A nanobody against a DUF4279 domain-containing protein

An aspartate in a surface loop, flanked by a tyrosine and a phenylalanine, was the most distinctive residue of the site on the target, a DUF4279 domain-containing protein from Colidextribacter sp. OB.20. The binder was a 117-residue nanobody. All structures and binding outcomes described here came from computational prediction, not from measurement.

Target sequence: MMMQTRNSCYTYFKITGDFDPDEVTHLLSLQPTRTWKIGDFRKNGTKYDFAVWEIGRCKEYDVFVENQMRKTIAPLLDKINLLNLIHRNNNVAFVLEIVPTIYVGDQEPCLAPPLDVIDFCHATRTEIDIDMYVYGIDE

Starting nanobody: QVQLVESGGGLVQSGDSLRLSCTASGRTIYLGNMGWYRQAPGKRRELVADITRVGSTDYADSVKGRFTISRDNTKDTVYLQMNSLKPEDTAVYYCNAFDGLRERDYWGKGTQVTVSS

Predicted starting complex, target first:
Amino acid sequence: MMMQTRNSCYTYFKITGDFDPDEVTHLLSLQPTRTWKIGDFRKNGTKYDFAVWEIGRCKEYDVFVENQMRKTIAPLLDKINLLNLIHRNNNVAFVLEIVPTIYVGDQEPCLAPPLDVIDFCHATRTEIDIDMYVYGIDE
Amino acid sequence: QVQLVESGGGLVQSGDSLRLSCTASGRTIYLGNMGWYRQAPGKRRELVADITRVGSTDYADSVKGRFTISRDNTKDTVYLQMNSLKPEDTAVYYCNAFDGLRERDYWGKGTQVTVSS
């Protein structure tokens, strides 16, 4: 109840590029949170020219986001060989996205990736990207 | 993380040609589609032309045959060649690029195109 800060974060693992997301779902035996294919229509009437396969995106109000990163990669930890096969066979990038929303004045989050997350990202050639939204700067 | 800067707008007469440029800078490795949208006073922003990473194009019906979009990926630049301009083409033209990494659109500040009779 008193856990309600305005600060939040979600994290997700993403495969993006030239590939078929349905093949990834099949190979990994994992249901993605979001996908789109090259050629799918965007809401603005244009078409995607990158495909995407994502897992995660659970928003949390916790200032220590390391456990959230671990939750995001947990279903992938026994799939490293399959992930590397996907990476080698397709023109794709793997990214762990960390998306904090921060309100100035609330307790700042700890966004440090722990070593086990770093080890997974290294083993799979996964980039780490922090996509930060900050509000209240002009108060 | 990606900035878009348009140039080439101006005041021209009906029947004239104009060429817009838009250069992307910053973290451009993941750029997908680039394109041009326009917004006339009192109207919604509308797609004019779109071009994929590999050069596939799409045009609004109102500009087909008159406008040509092209792209130079070595310069991260998109162009709009606008021929046979009409007063109806008067609008602010906005450059757009889709960032495949963060899954969002970036927009330029716009360049005014005014076509007098």
């Amino acid at each position: 109840m008193m856990m309600q800060t305005r600060n939040s974060c979600y994290t997700y693992f993403k495969i993006t590029g030239d590939f078929d997301p349905d093949e990834v779902t099949h190979l990994l035996s994992l249901q993605p949170t979001r996908t789109w294919k090259i050629g799918d229509f965007r809401k603005n009437g244009t078409k995607y020219d990158f495909a995407v396969w994502e897992i995660g995106r659970c928003k949390e109000y916790d200032v220590f986001v390391e456990n959230q990163m671990r939750k995001t990669i947990a279903p992938l930890l026994d799939k490293i060989n399959l992930l590397n096969l996907i990476h080698r066979n397709n023109n794709v990038a793997f990214v762990l996205e960390i998306v904090p929303t921060i309100y100035v004045g609330d307790q700042e989050p700890c966004l440090a990736p722990p070593l086990d997350v770093i080890d997974f990202c290294h083993a799979t050639r996964t980039e780490i990207d922090i996509d930060m939204y900050v509000y209240g700067i002009d108060e | 993380q990606v900035q878009l800067v348009e140039s080439g707008g101006g005041l021209v007469q009906s029947g004239d040609s104009l060429r817009l440029s838009c250069t992307a800078s910053g973290r451009t490795i993941y750029l997908g589609n680039m394109g041009w949208y326009r917004q006339a006073p009192g109207k919604r922003r509308e797609l004019v032309a779109d071009i994929t990473r590999v050069g596939s194009t799409d045009y609004a019906d109102s500009v087909k045959g008159r406008f040509t979009i092209s792209r130079d990926n070595t310069k991260d630049t998109v162009y709009l060649q606008m021929n046979s301009l009409k007063p109806e083409d008067t609008a602010v033209y906005y450059c757009n690029a889709f960032d495949g990494l963060r899954e969002r659109d970036y927009w330029g500040k716009g360049t005014q195109v005014t076509v007098s009779s």

Numbering runs sequentially along each chain and follows no antibody scheme. The aspartate was target D49, and the rest of the site lay mostly on strands. Each variant was compared with the parent sequence, the best design up to that point. All mutations were in the nanobody.

1. The first variant combined I29K in CDR1 with G100H in CDR3. I29 had no stable contact, and G100 only grazed target K14, T16 and F50. Predicted affinity increased, and this became the parent sequence. K29 formed a salt bridge with target E127, while H100 hydrogen-bonded to T16, packed against T16 and F50, and bonded through its backbone to K14. Either mutation may have helped by engaging underused surface.

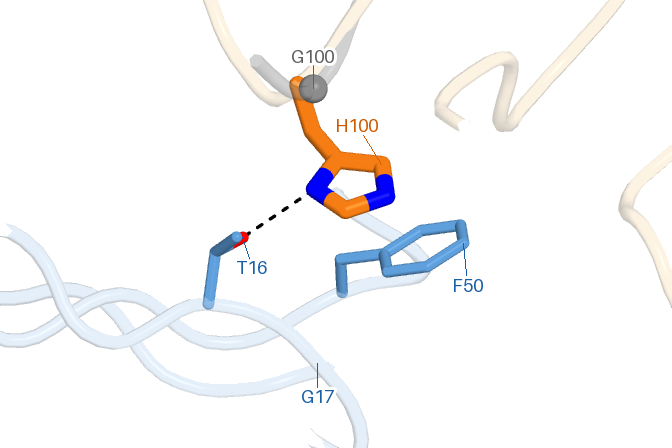
G100H with target T16, G17 and F50; close-ups show the old side chain in gray, the new in orange and target residues in blue. These views use one predicted model apiece and draw its polar contacts as dashes; the text follows the consensus of the predictions, so the two can differ.

2. D50P changed a CDR2 residue resting on target T46, and F98W enlarged a CDR3 ring lying against target R42 and Y48. The pair was predicted to be tolerated, with no gain, so the parent sequence stayed. Both replacements kept their packing. Binder R53 lost its salt bridges to target D18 and D49, at no evident net cost.

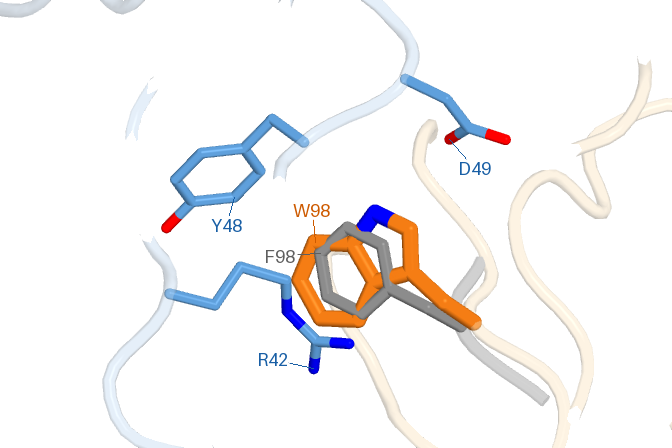
F98W with target R42, Y48 and D49.

3. R53N and R102K replaced two arginines. R53, in CDR2, formed salt bridges with target D18 and D49 and packed on D49 and F50; R102, in CDR3, bridged target D129 and D131 and hydrogen-bonded to the I130 backbone. The variant was inferior by the score. N53 lost both salt bridges, whereas K102 kept its own but missed I130. Arginine's broad, multiply bonding tip may have suited either pocket better.

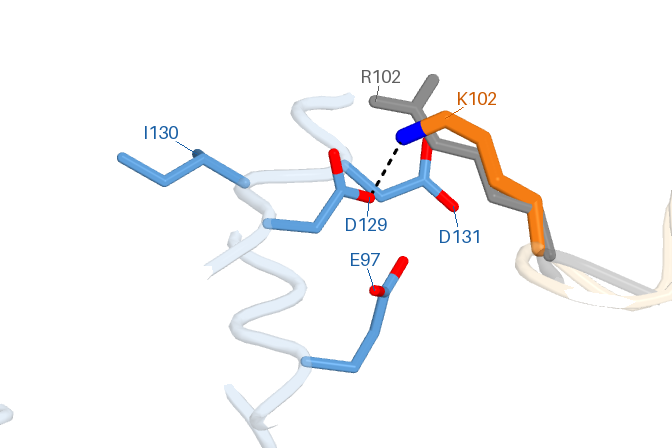
R102K with target E97, D129, I130 and D131.

4. D50Q revisited the contact with target T46, alongside R104K in CDR3, where the arginine bonded to target D131 and Y133. Predicted affinity was essentially unchanged, and neither mutation was kept. Q50 still touched T46, and K104 preserved both bonds, suggesting that lysine could substitute here. Binder Y37 lost its hydrogen bond to target N44.

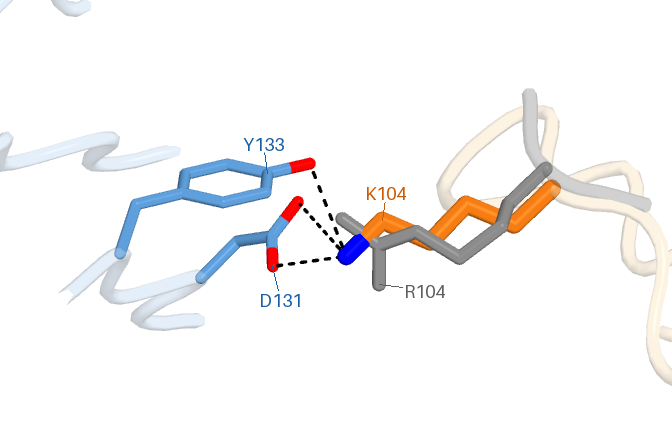
R104K with target D131 and Y133.

5. G32R placed a long side chain in CDR1, where glycine had brushed target D49 and F50, while R53K altered the arginine bridging D18 and D49. Predicted affinity decreased. R32 took over both salt bridges, and K53 kept only a backbone hydrogen bond to D49. Supplying these contacts from another position was apparently insufficient.

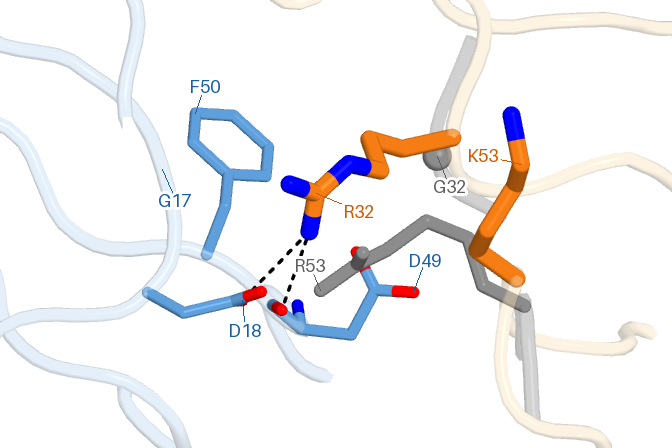
G32R and R53K with target G17, D18, D49 and F50.

6. Y30N removed a CDR1 ring that packed on target A93 and hydrogen-bonded to E127, and R53L removed the charge facing target D18 and D49. The combination was predicted to be damaging. N30 made no lasting contact, and L53 retained just the backbone bond to D49. Either loss could have been responsible.

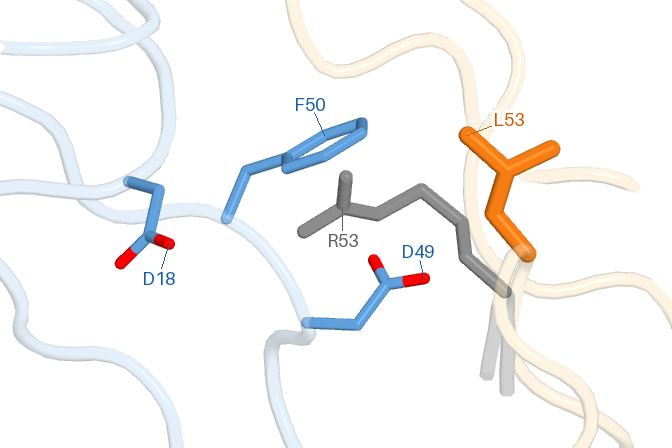
R53L with target D18, D49 and F50.

7. Y30S shortened the residue touching target A93 and E127, and G32R again replaced the glycine beside D49 and F50. Predicted affinity decreased sharply. S30 lost contact, and although R32 bridged target D18 and D49, binder R53 lost D18 and binder K29 lost E127. The two arginines may have competed for the same acids.

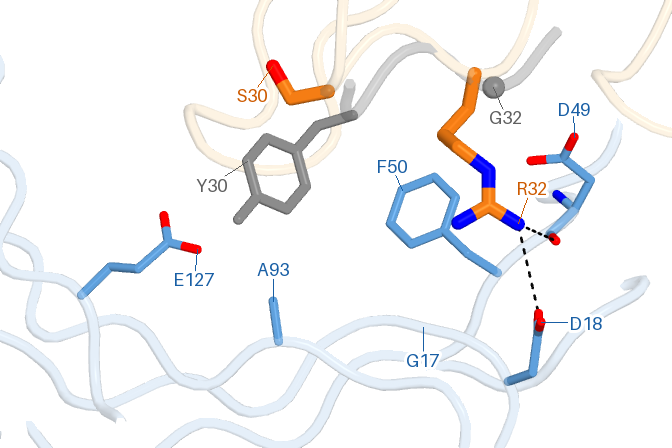
G32R and Y30S with target G17, D18, D49, F50, A93 and E127.

8. Y30S was next paired with G32Y, removing the ring at target A93 and adding one where glycine skimmed D49 and F50. This variant was far inferior by the score. The complex could not be modelled with confidence, so contacts offered no explanation.

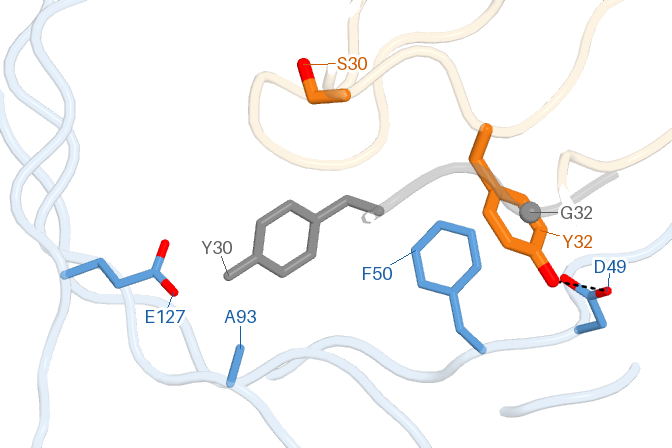
G32Y and Y30S with target D49, F50, A93 and E127.

9. K29H changed the lysine paired with target E127, and H100I the histidine contacting target K14, T16 and F50. A large decrease in predicted affinity followed. H29 had no stable partner; I100 kept K14 and F50 but left T16. The lost charge, the lost polar ring or both probably mattered.

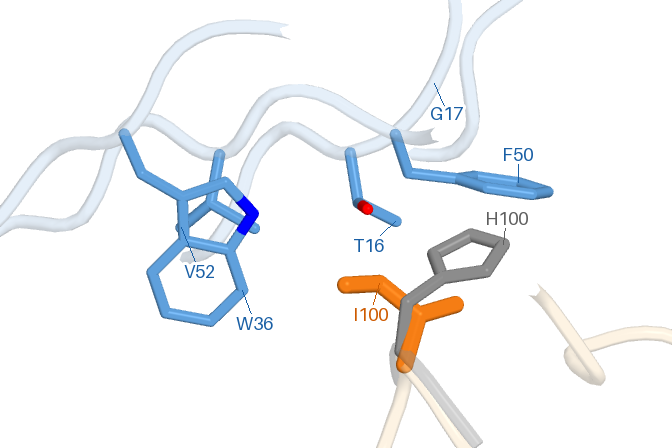
H100I with target T16, G17, W36, F50 and V52.

10. Y30F removed the hydroxyl from the ring contacting target A93 and E127. With it came E103Y in CDR3, where glutamate bridged target K14, R34 and R57 and packed on W36, but lay near the like-charged E54. The pair was predicted to be advantageous and entered the parent sequence. F30 packed against target T16, A93 and V95. Y103 hydrogen-bonded to K14 and E54 and packed on K14, W36, F50 and V52. Broader packing and relief of repulsion plausibly outweighed the lost salt bridges.

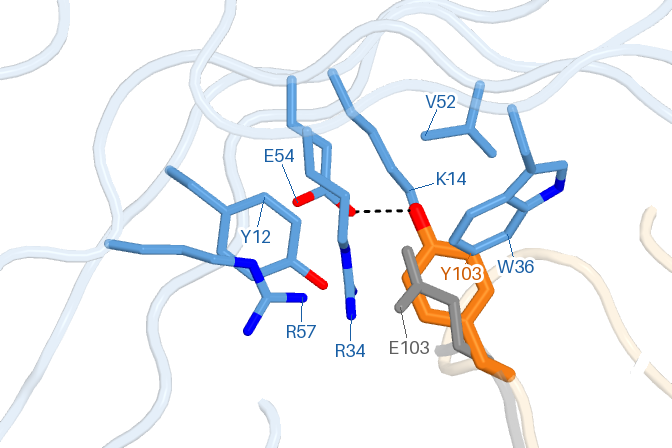
E103Y with target Y12, K14, R34, W36, V52, E54 and R57.

11. N33G removed a CDR1 side chain that bonded to the target K47 backbone and packed on D49, while R104I replaced the partner of target D131 and Y133. By the score, the variant matched the parent sequence, which was retained. G33 kept only its backbone bond to D49, and I104 lost contact. Binder H100 shifted from target T16 to D49 and F50. Either this compensated, or both side chains had contributed little.

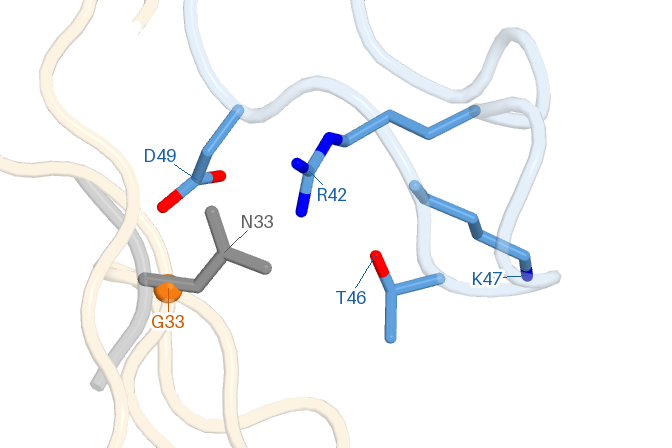
N33G with target R42, T46, K47 and D49.

12. G32E and D50H altered residues that now only grazed target D49 and T46, respectively. They were predicted to be severely damaging. H50 made no stable contact, E32 pressed against target D49 and F50, and binder R53 lost its bridge to D18. Crowding at position 32, aggravated by repulsion from D49, was a likely cause.

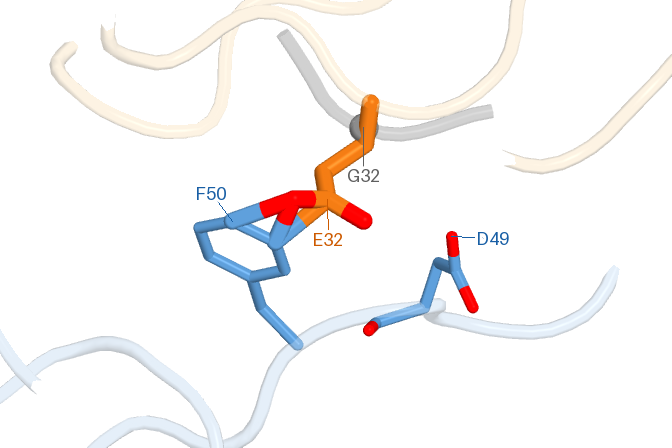
G32E with target D49 and F50.

13. G32T put a small branched residue in place of the glycine near target D49, and R102K again changed the arginine at D129, I130 and D131. Predicted affinity decreased greatly. K102 reproduced all the arginine's contacts. T32 packed on target D49 and F50, while binder F30 lost T16 and V95, hinting that even a small side chain disturbed CDR1.

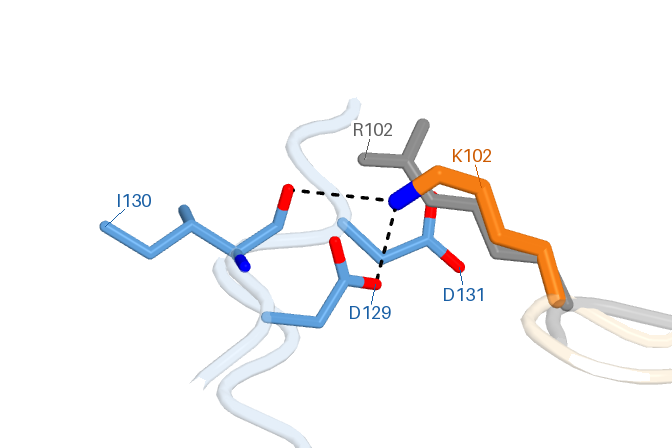
R102K with target D129, I130 and D131.

14. L101Y replaced a CDR3 leucine lying on target V95 and D129, and R102N the arginine bridging D129 and D131. The result was inferior by the score. Y101 added a hydrogen bond to target E127, but binder R27 and K29 lost their bridges to it, and N102 hardly reached the target. Weaker charge pairing along this acidic strand probably contributed.

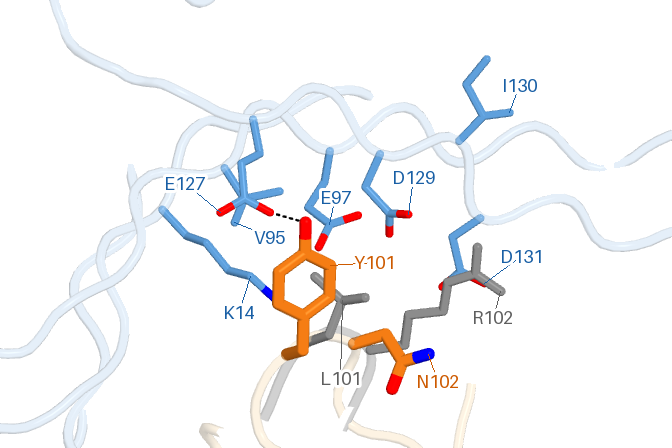
L101Y and R102N with target K14, V95, E97, E127, D129, I130 and D131.

15. G32N changed the glycine next to target D49, and H100Y the histidine contacting K14, T16 and F50. The predicted damage was large. N32 hydrogen-bonded to D49, and Y100 kept its packing but lost the bonds to K14 and T16. Binder R27 and F30 also lost contacts, so either larger residue may have displaced the loops.

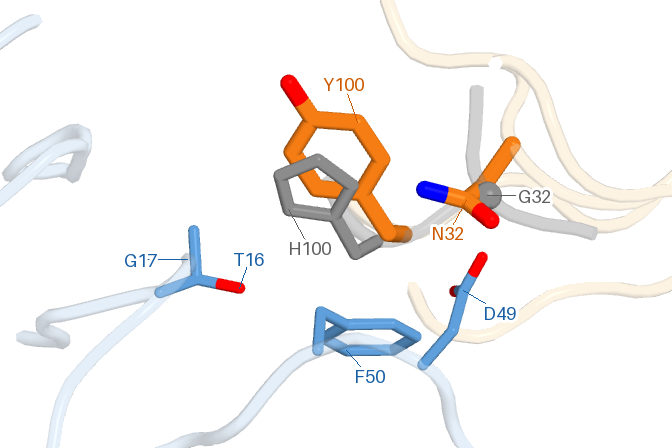
H100Y and G32N with target T16, G17, D49 and F50.

16. Two conservative mutations followed: R53K at the arginine bridging target D18 and D49, and D105E at the CDR3 aspartate paired with target R42. Predicted affinity decreased. E105 kept its salt bridge, whereas K53 again held only the backbone bond to D49. Position 53 was the likelier cause, suggesting that charge alone could not replace arginine.

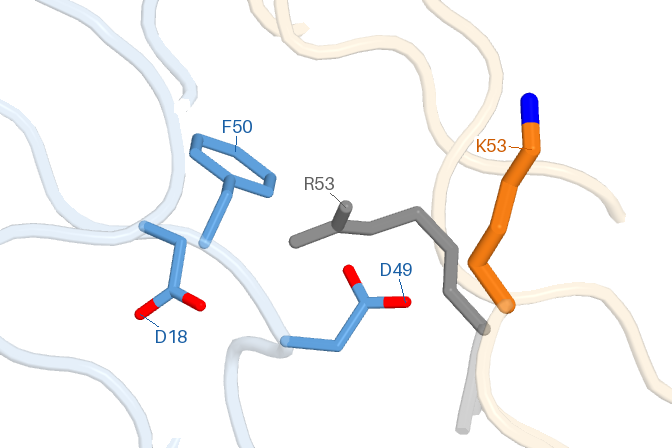
R53K with target D18, D49 and F50.

17. N33Q lengthened the residue contacting target K47 and D49, and V54R replaced a CDR2 valine with no stable contact. The variant was superior by the score and became the parent sequence. Q33 kept both hydrogen bonds, R54 formed a salt bridge with target D18, and binder H100 moved from T16 toward D49 and F50. The additional bridge, made without displacing binder R53, may have helped, although neither mutation was tested alone.

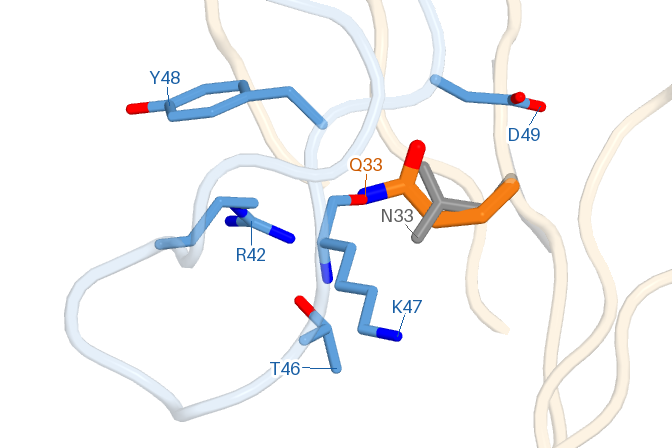
N33Q with target R42, T46, K47, Y48 and D49.

This last variant was the best overall, carrying I29K, Y30F, N33Q, V54R, G100H and E103Y. It was far superior to the starting nanobody by the score, and its interface was modelled with confidence.

Final nanobody: QVQLVESGGGLVQSGDSLRLSCTASGRTKFLGQMGWYRQAPGKRRELVADITRRGSTDYADSVKGRFTISRDNTKDTVYLQMNSLKPEDTAVYYCNAFDHLRYRDYWGKGTQVTVSS

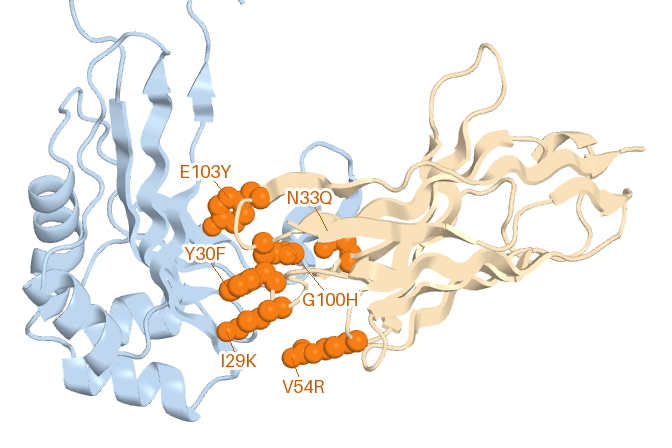
The final complex, with the target in pale blue, the binder in pale orange and side chains that differ from the start as orange spheres.

The predictions favored positive side chains facing the target's two acidic patches: binder R53 and R54 at target D18 and D49, and binder R27, K29 and R102 along target E127, D129 and D131. Between the patches they favored rings, with binder F30 on target A93 and V95, H100 against target F50, and Y103 on target W36 and V52, bonding to K14 and E54. Binder positions 33, 50 and 104 appeared more permissive, and position 98 accepted either aromatic residue tried.

The predictions disfavored any tested replacement of binder G32, even when it added contacts, as well as replacing R53, H100 or R102 or putting a small polar residue at position 30. Because mutations always came in pairs, these preferences remained inferences, best supported at positions 32 and 53, where predicted affinity decreased with several different partner mutations.